Designing a minibinder for a bacterial polyhydroxyalkanoic acid system protein

A surface that mixes oily side chains with charged ones sets a binder two tasks: to shield the nonpolar groups from water, and to leave each polar group with either water or a partner. The site considered here, on a bacterial polyhydroxyalkanoic acid system protein, poses this problem across loops, helices and strands. The binder is a helical protein of 94 residues.

Target sequence, which may be one domain of the protein: MAIDVIKTHGKTLEEAQKVADDLARDLADKFAVNYGWDGDTIVFERMGVHGEIDVNSEVVHVRAQLGFLLSYLEPAVEREVNRYLDEHFA

Starting binder sequence: HDLAGLSPRERRAYLALERRQAREKRRMLEALQRRDPDALVEFENAADLLVAFARREGLREFTRLFERTRRGARAAQRGEAAGFRILDEYLRSQ

Modelled complex:
Amino acid sequence: MAIDVIKTHGKTLEEAQKVADDLARDLADKFAVNYGWDGDTIVFERMGVHGEIDVNSEVVHVRAQLGFLLSYLEPAVEREVNRYLDEHFA
Amino acid sequence: HDLAGLSPRERRAYLALERRQAREKRRMLEALQRRDPDALVEFENAADLLVAFARREGLREFTRLFERTRRGARAAQRGEAAGFRILDEYLRSQ
């Protein structure tokens, strides 16, 4: 199952990117994964994990795919993503 | 996960993902049966991620499960039969 969450925001692109980078750092620390920017997209990568945060002036869009062995994480990852977006992009 | 209420496109995507997950489960079971060292490393990597997450969230029962699975992966890498049994149990609980 894939995680796919989208949230509208009222921030400038620069503000949204800063919030997204802080989110990415927190997620990377919590899940022990690496991240980096590819244009306006944050990419998370580790064996069994691929994730993206796309940021533009209107929305933030988080997508993640977890490998089979990580299936226990999917509900918790989705919950954490929604919590972070609600707290930081509301 | 119930398919009711999904559009035809959503239903097709869900079934494709389910088929992929079933294929991955079979791949891992077969790799474990032939004692593939790459599969054991994949197991240890997954268990490390699961332990880190469960500990951070205070999920005590999941922490115990994932720590046992990590010990199982390490033991299997040393060739210990008990390690392979632990990993097999994990796969079949999925």

All structures and binding effects described here come from calculation, not experiment. Each mutant is made from and compared with the parent sequence, meaning the best design up to that point. Changes are always in the binder, and the target's residues are marked as such.

1. What happens with K25W and D48Q together? K25, in the binder's first helix, rests against target F68, while D48, in the second, only grazes target R46. Result: The mutant is a far poorer predicted binder, and the parent sequence stays. No reliable bound arrangement emerges, so there are no new contacts to read. Tryptophan may be too bulky beside target F68, but its effect cannot be separated from that of D48Q.

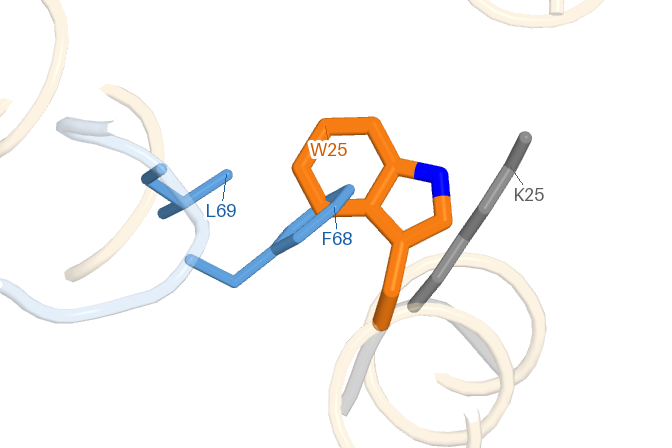
K25W is laid onto the parent's pose near target F68 and L69, with the old side chain gray, the new one orange and target residues blue. Throughout, dashed lines are the polar contacts of just the one model drawn; a bond that most other predictions lack is treated as absent in the text.

2. How do N45D and R56K affect the second helix's contacts? N45 hydrogen-bonds to target R46 and to the backbone of target M47, which it also lies against. R56 touches target K30 and hydrogen-bonds to the backbone of target D29 and K30. Result: This is a better predicted binder, and both changes are carried forward. D45 forms a salt bridge with target R46 and still touches target M47, K56 only brushes its old partners, and binder L49 gains contact with target L73. The new charge pair is the likeliest benefit, though neither change is tested alone.

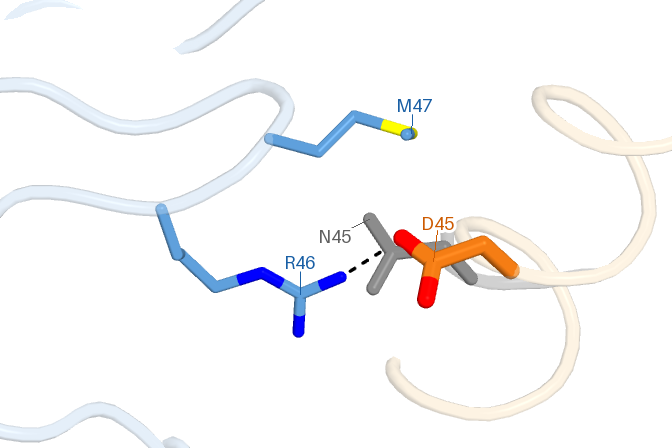
N45D is shown with target R46 and M47.

3. What follows from H1Y and Q21Y? H1, at the start of the chain, has no lasting target contact, and Q21, in the first helix, lies against target F68. Result: The pair gives a much poorer predicted binder and is dropped. The mutant cannot be placed on the target with confidence. Since only position 21 touched the target, crowding by its new ring is a plausible cause, but H1Y is not ruled out.

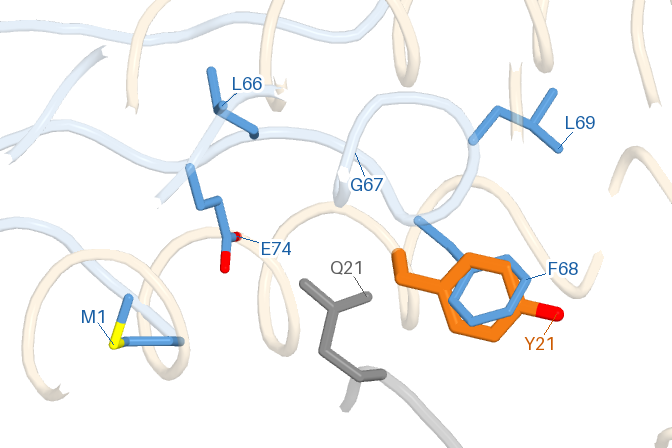
Q21Y is laid onto the parent's pose near target L66, G67, F68 and L69.

4. Does K25R make a difference? The lysine it replaces lies against the ring of target F68. Result: Predicted binding is about the same, so the parent sequence keeps K25. Arginine makes the same contact. Both residues carry a positive charge on a long, flexible stem, which probably lets either lie along an aromatic ring.

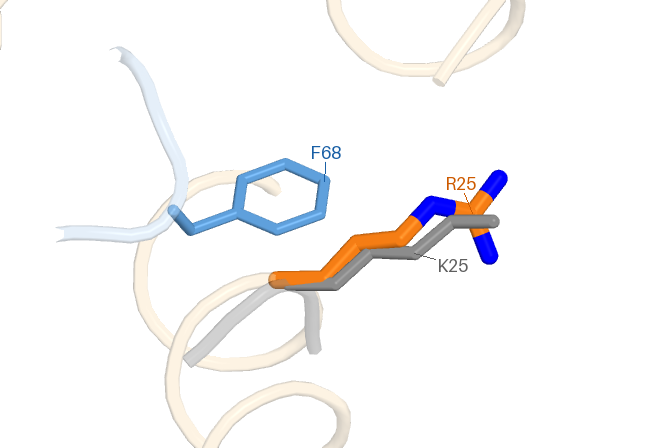
K25R is shown beside target F68.

5. What does L59E do? L59 sits in the loop between the second and third helices and makes no steady contact with the target. Result: The change yields a better predicted binder and joins the parent sequence. E59 only just reaches target Y72, but the packing around that tyrosine shifts: binder L50 and F53 now meet it, while binder Y90 and Q94 no longer do. The gain may come from this rearrangement, or from glutamate suiting a loop better than leucine does.

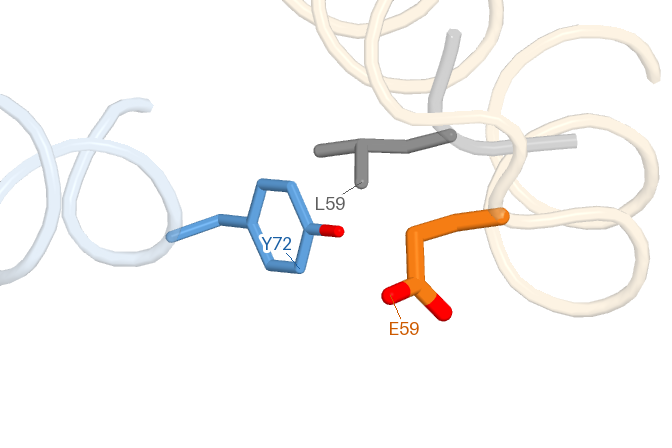
L59E is shown with target Y72.

6. How does the binder fare with K25Q and A46I? K25 contacts target F68, and A46, in the second helix, sits against target L69 and L70. Result: It becomes a far poorer predicted binder, and neither change is kept. The calculation finds no dependable complex. A branched isoleucine may not fit where alanine meets two leucines, and losing the lysine could also matter.

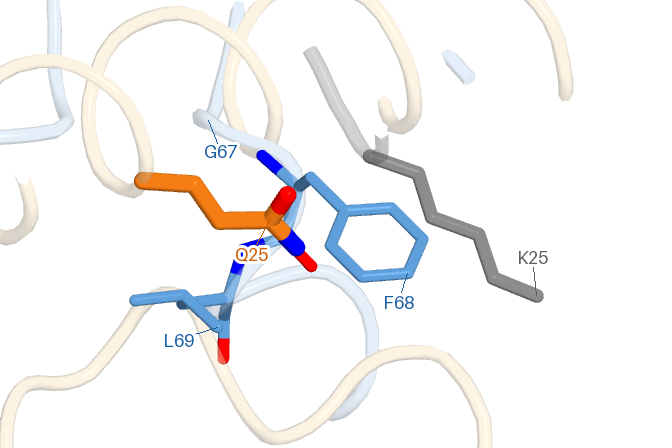
K25Q is laid onto the parent's pose near target G67, F68 and L69.

7. What is the effect of adding a hydroxyl group through F43Y? F43, in the second helix, touches target L69. Result: Tyrosine makes a poorer predicted binder, so F43 stays. Y43 still touches target L69, and the contacts do not explain the loss. One possibility is that the hydroxyl sheds water without finding a hydrogen-bond partner.

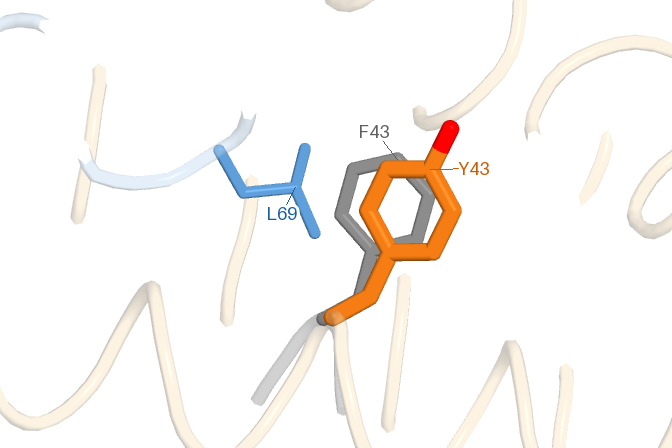
F43Y is shown beside target L69.

8. What comes of L50K? L50, also in the second helix, nestles among target L70, Y72 and L73. Result: This mutant is a far poorer predicted binder and is set aside. No convincing bound structure is found. The single change accounts for the loss, probably because burying a charge among two leucines and an aromatic ring is costly.

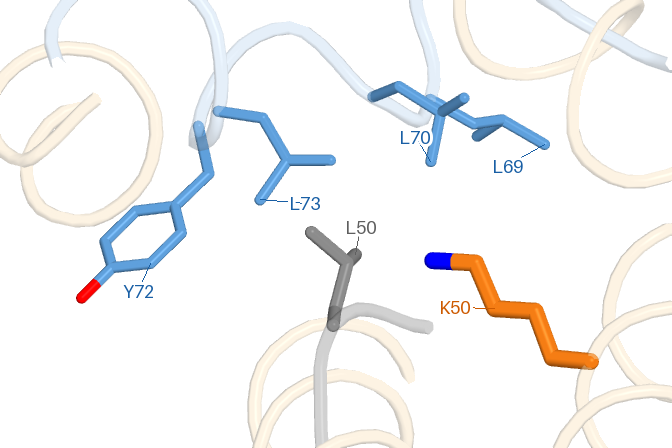
L50K is laid onto the parent's pose among target L69, L70, Y72 and L73.

9. What if Q21F is combined with F66V? In the current parent sequence, Q21 touches target F68 and hydrogen-bonds to the backbone of target L66 and F68. F66, in the third helix, meets target Y72. Result: The combination is a poorer predicted binder and is not kept. F21 contacts target F68 and S71 but cannot make the hydrogen bonds, and V66 has no steady partner. Binder L50 and F53 lose target Y72, and binder L17 loses target A2. New contacts, including binder Y90 with target Y72, apparently do not compensate. Either change could be responsible.

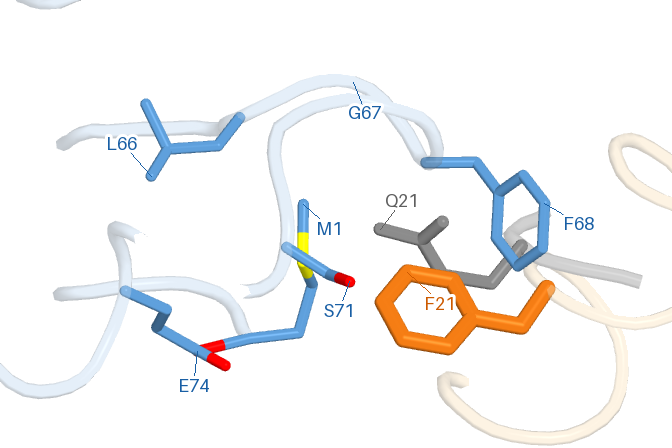
Q21F is shown with target L66, G67, F68 and S71.

10. How does F66V behave alongside K25F? K25 rests on target F68, and F66 on target Y72. Result: A much poorer predicted binder emerges, leaving the parent sequence unchanged. Its position on the target is uncertain. The loss exceeds that of the previous mutant, which shares F66V, suggesting that phenylalanine is less acceptable at position 25 than at 21.

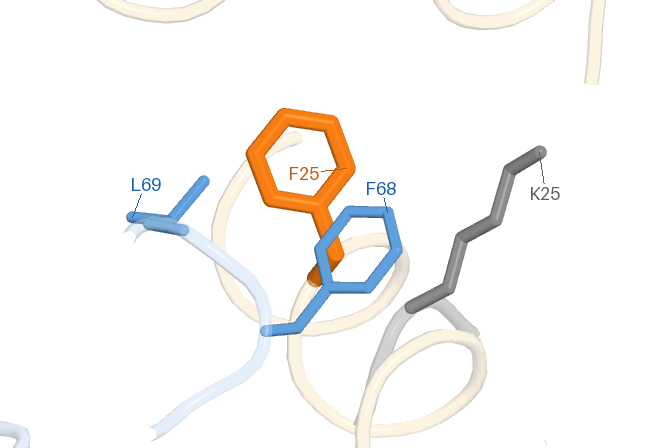
K25F is laid onto the parent's pose near target F68 and L69.

11. What do Q21A and K25E do to the first helix's contacts? Both old residues touch target F68, and Q21 also hydrogen-bonds to the backbone of that target loop. Result: The mutant is a far poorer predicted binder, and both changes are discarded. There is no trustworthy complex to inspect. Alanine removes the amide and glutamate reverses a charge, so either or both may disturb the fit around target F68.

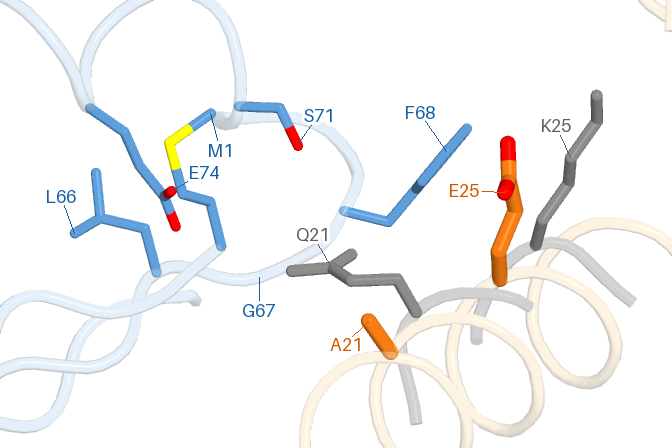
Q21A and K25E are laid onto the parent's pose near target L66, G67 and F68.

12. Does E42V alter the prediction? E42, in the second helix, lies against target M47 and L69. Result: The mutant is neither a clearly better nor a clearly poorer predicted binder, and E42 stays. V42 retains only target M47. Binder E24 gains contact with target F68, while binder A46 loses target L70. The charge at position 42 seems dispensable, and the packing differences may offset each other.

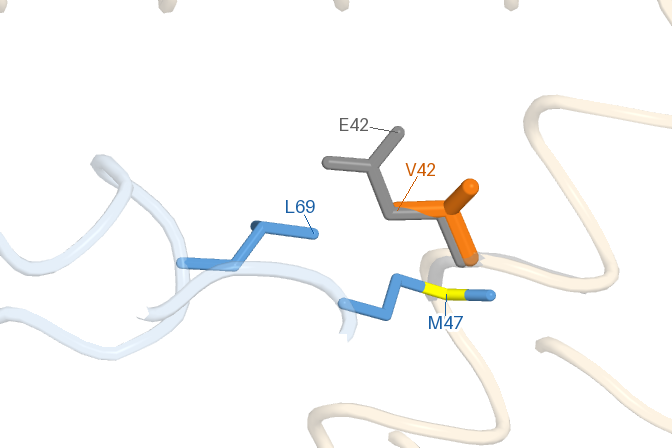
E42V is shown with target M47 and L69.

13. What happens when L17H accompanies F62P? L17, in the first helix, touches target M1 and A2, and F62, in the third, touches target Y72. Result: Together they make a better predicted binder, which becomes the parent sequence. H17 keeps the old packing and adds hydrogen bonds to target E74 and the backbone of target M1 and A2. P62 still meets target Y72, which now hydrogen-bonds to binder E59. These polar links may explain the gain, and proline is often tolerated near the start of a helix, but the credit cannot be divided.

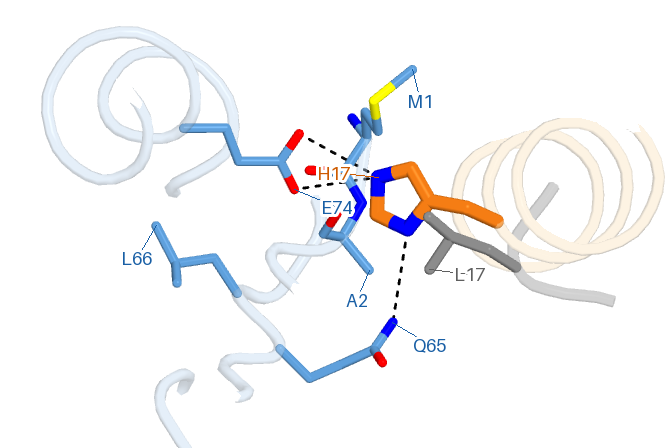
L17H is shown with target M1, A2 and E74.

14. How does D45I compare? D45 forms a salt bridge with target R46 and touches target M47. Result: Isoleucine gives a poorer predicted binder, so aspartate remains. I45 keeps the methionine contact but loses the salt bridge, while binder L49 gains target F31. This supports the inference from the second mutant that a negative charge suits position 45.

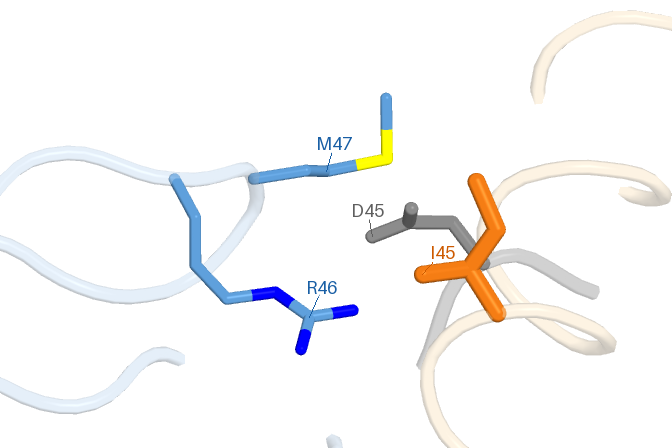
D45I is shown with target R46 and M47.

15. What follows from H17L with L49M? H17 contacts target M1 and A2 and hydrogen-bonds to their backbone and to target E74. L49, in the second helix, touches target L70 and L73. Result: This is a poorer predicted binder, and neither change is adopted. L17 touches only target A2, whereas M49 keeps both leucine contacts and adds target F31. The lost histidine hydrogen bonds are the likelier cause, although methionine may contribute.

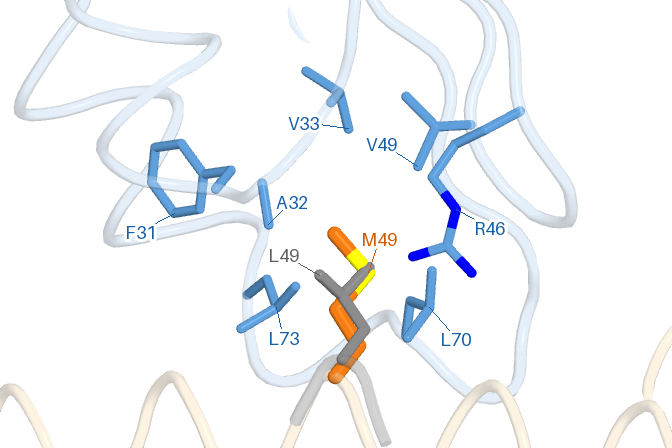
L49M is shown with target F31, L70 and L73.

16. What is the effect of F53L with E59M? F53, in the second helix, spans target F31, Y72, L73 and A76, and E59 hydrogen-bonds to target Y72. Result: The parent sequence stays, because the mutant is a poorer predicted binder. L53 keeps target F31 and L73 and adds target K30, but loses target Y72 and A76. M59 touches target Y72 without a hydrogen bond. The smaller side chain at 53, the missing bond, or both may be to blame.

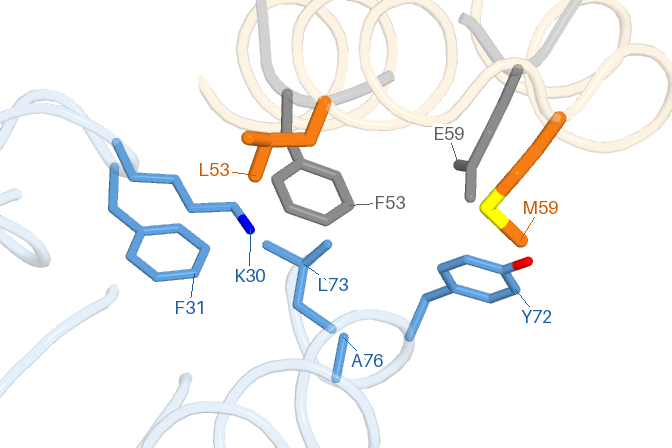
F53L and E59M are shown with target K30, F31, Y72, L73 and A76.

The best design overall is mutant 13, which carries L17H, N45D, R56K, L59E and F62P. It is a far better predicted binder than the starting sequence, and its interface is modelled with confidence.

Final binder sequence: HDLAGLSPRERRAYLAHERRQAREKRRMLEALQRRDPDALVEFEDAADLLVAFARKEGEREPTRLFERTRRGARAAQRGEAAGFRILDEYLRSQ

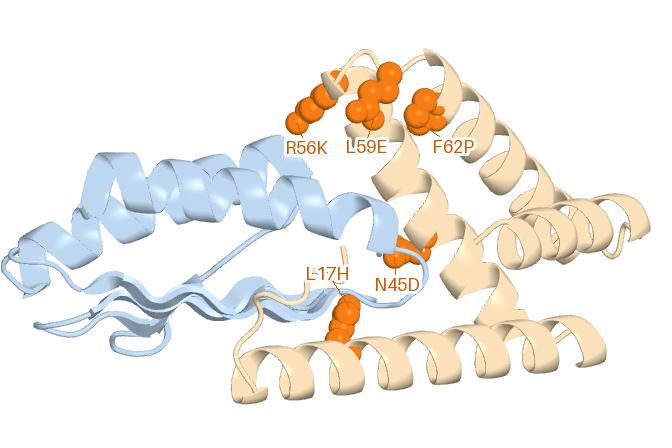
The whole final complex is shown with the target pale blue, the binder pale orange and the side chains that differ from the start as orange spheres.

For this target, the predictions favor a nonpolar face on the binder's second helix. F43, A46, L49, L50 and F53 together cover target L69, L70, Y72 and L73, with F53 extending to target F31 and A76. Single changes argue against lysine at position 50 and tyrosine at 43. The case for a small residue at 46 and aromatic rings at 53 and 66 rests on paired changes, so it is less certain. Position 42 accepts either glutamate or valine.

Beside target F68, the predictions favor glutamine at binder position 21 and lysine or arginine at 25. Every mutant with another residue at either position is a poorer predicted binder, though each carries two changes. Aromatic replacements there, or loss of the positive charge at 25, look best avoided.

Around this nonpolar centre, the predictions favor matched polar partners: aspartate at 45 for target R46, histidine at 17 for target E74 and the backbone of target M1 and A2, and glutamate at 59, alongside proline at 62, for target Y72. Nonpolar replacements at 45, 17 and 59 keep some contact but give up these bonds, and the mutants containing them are poorer predicted binders.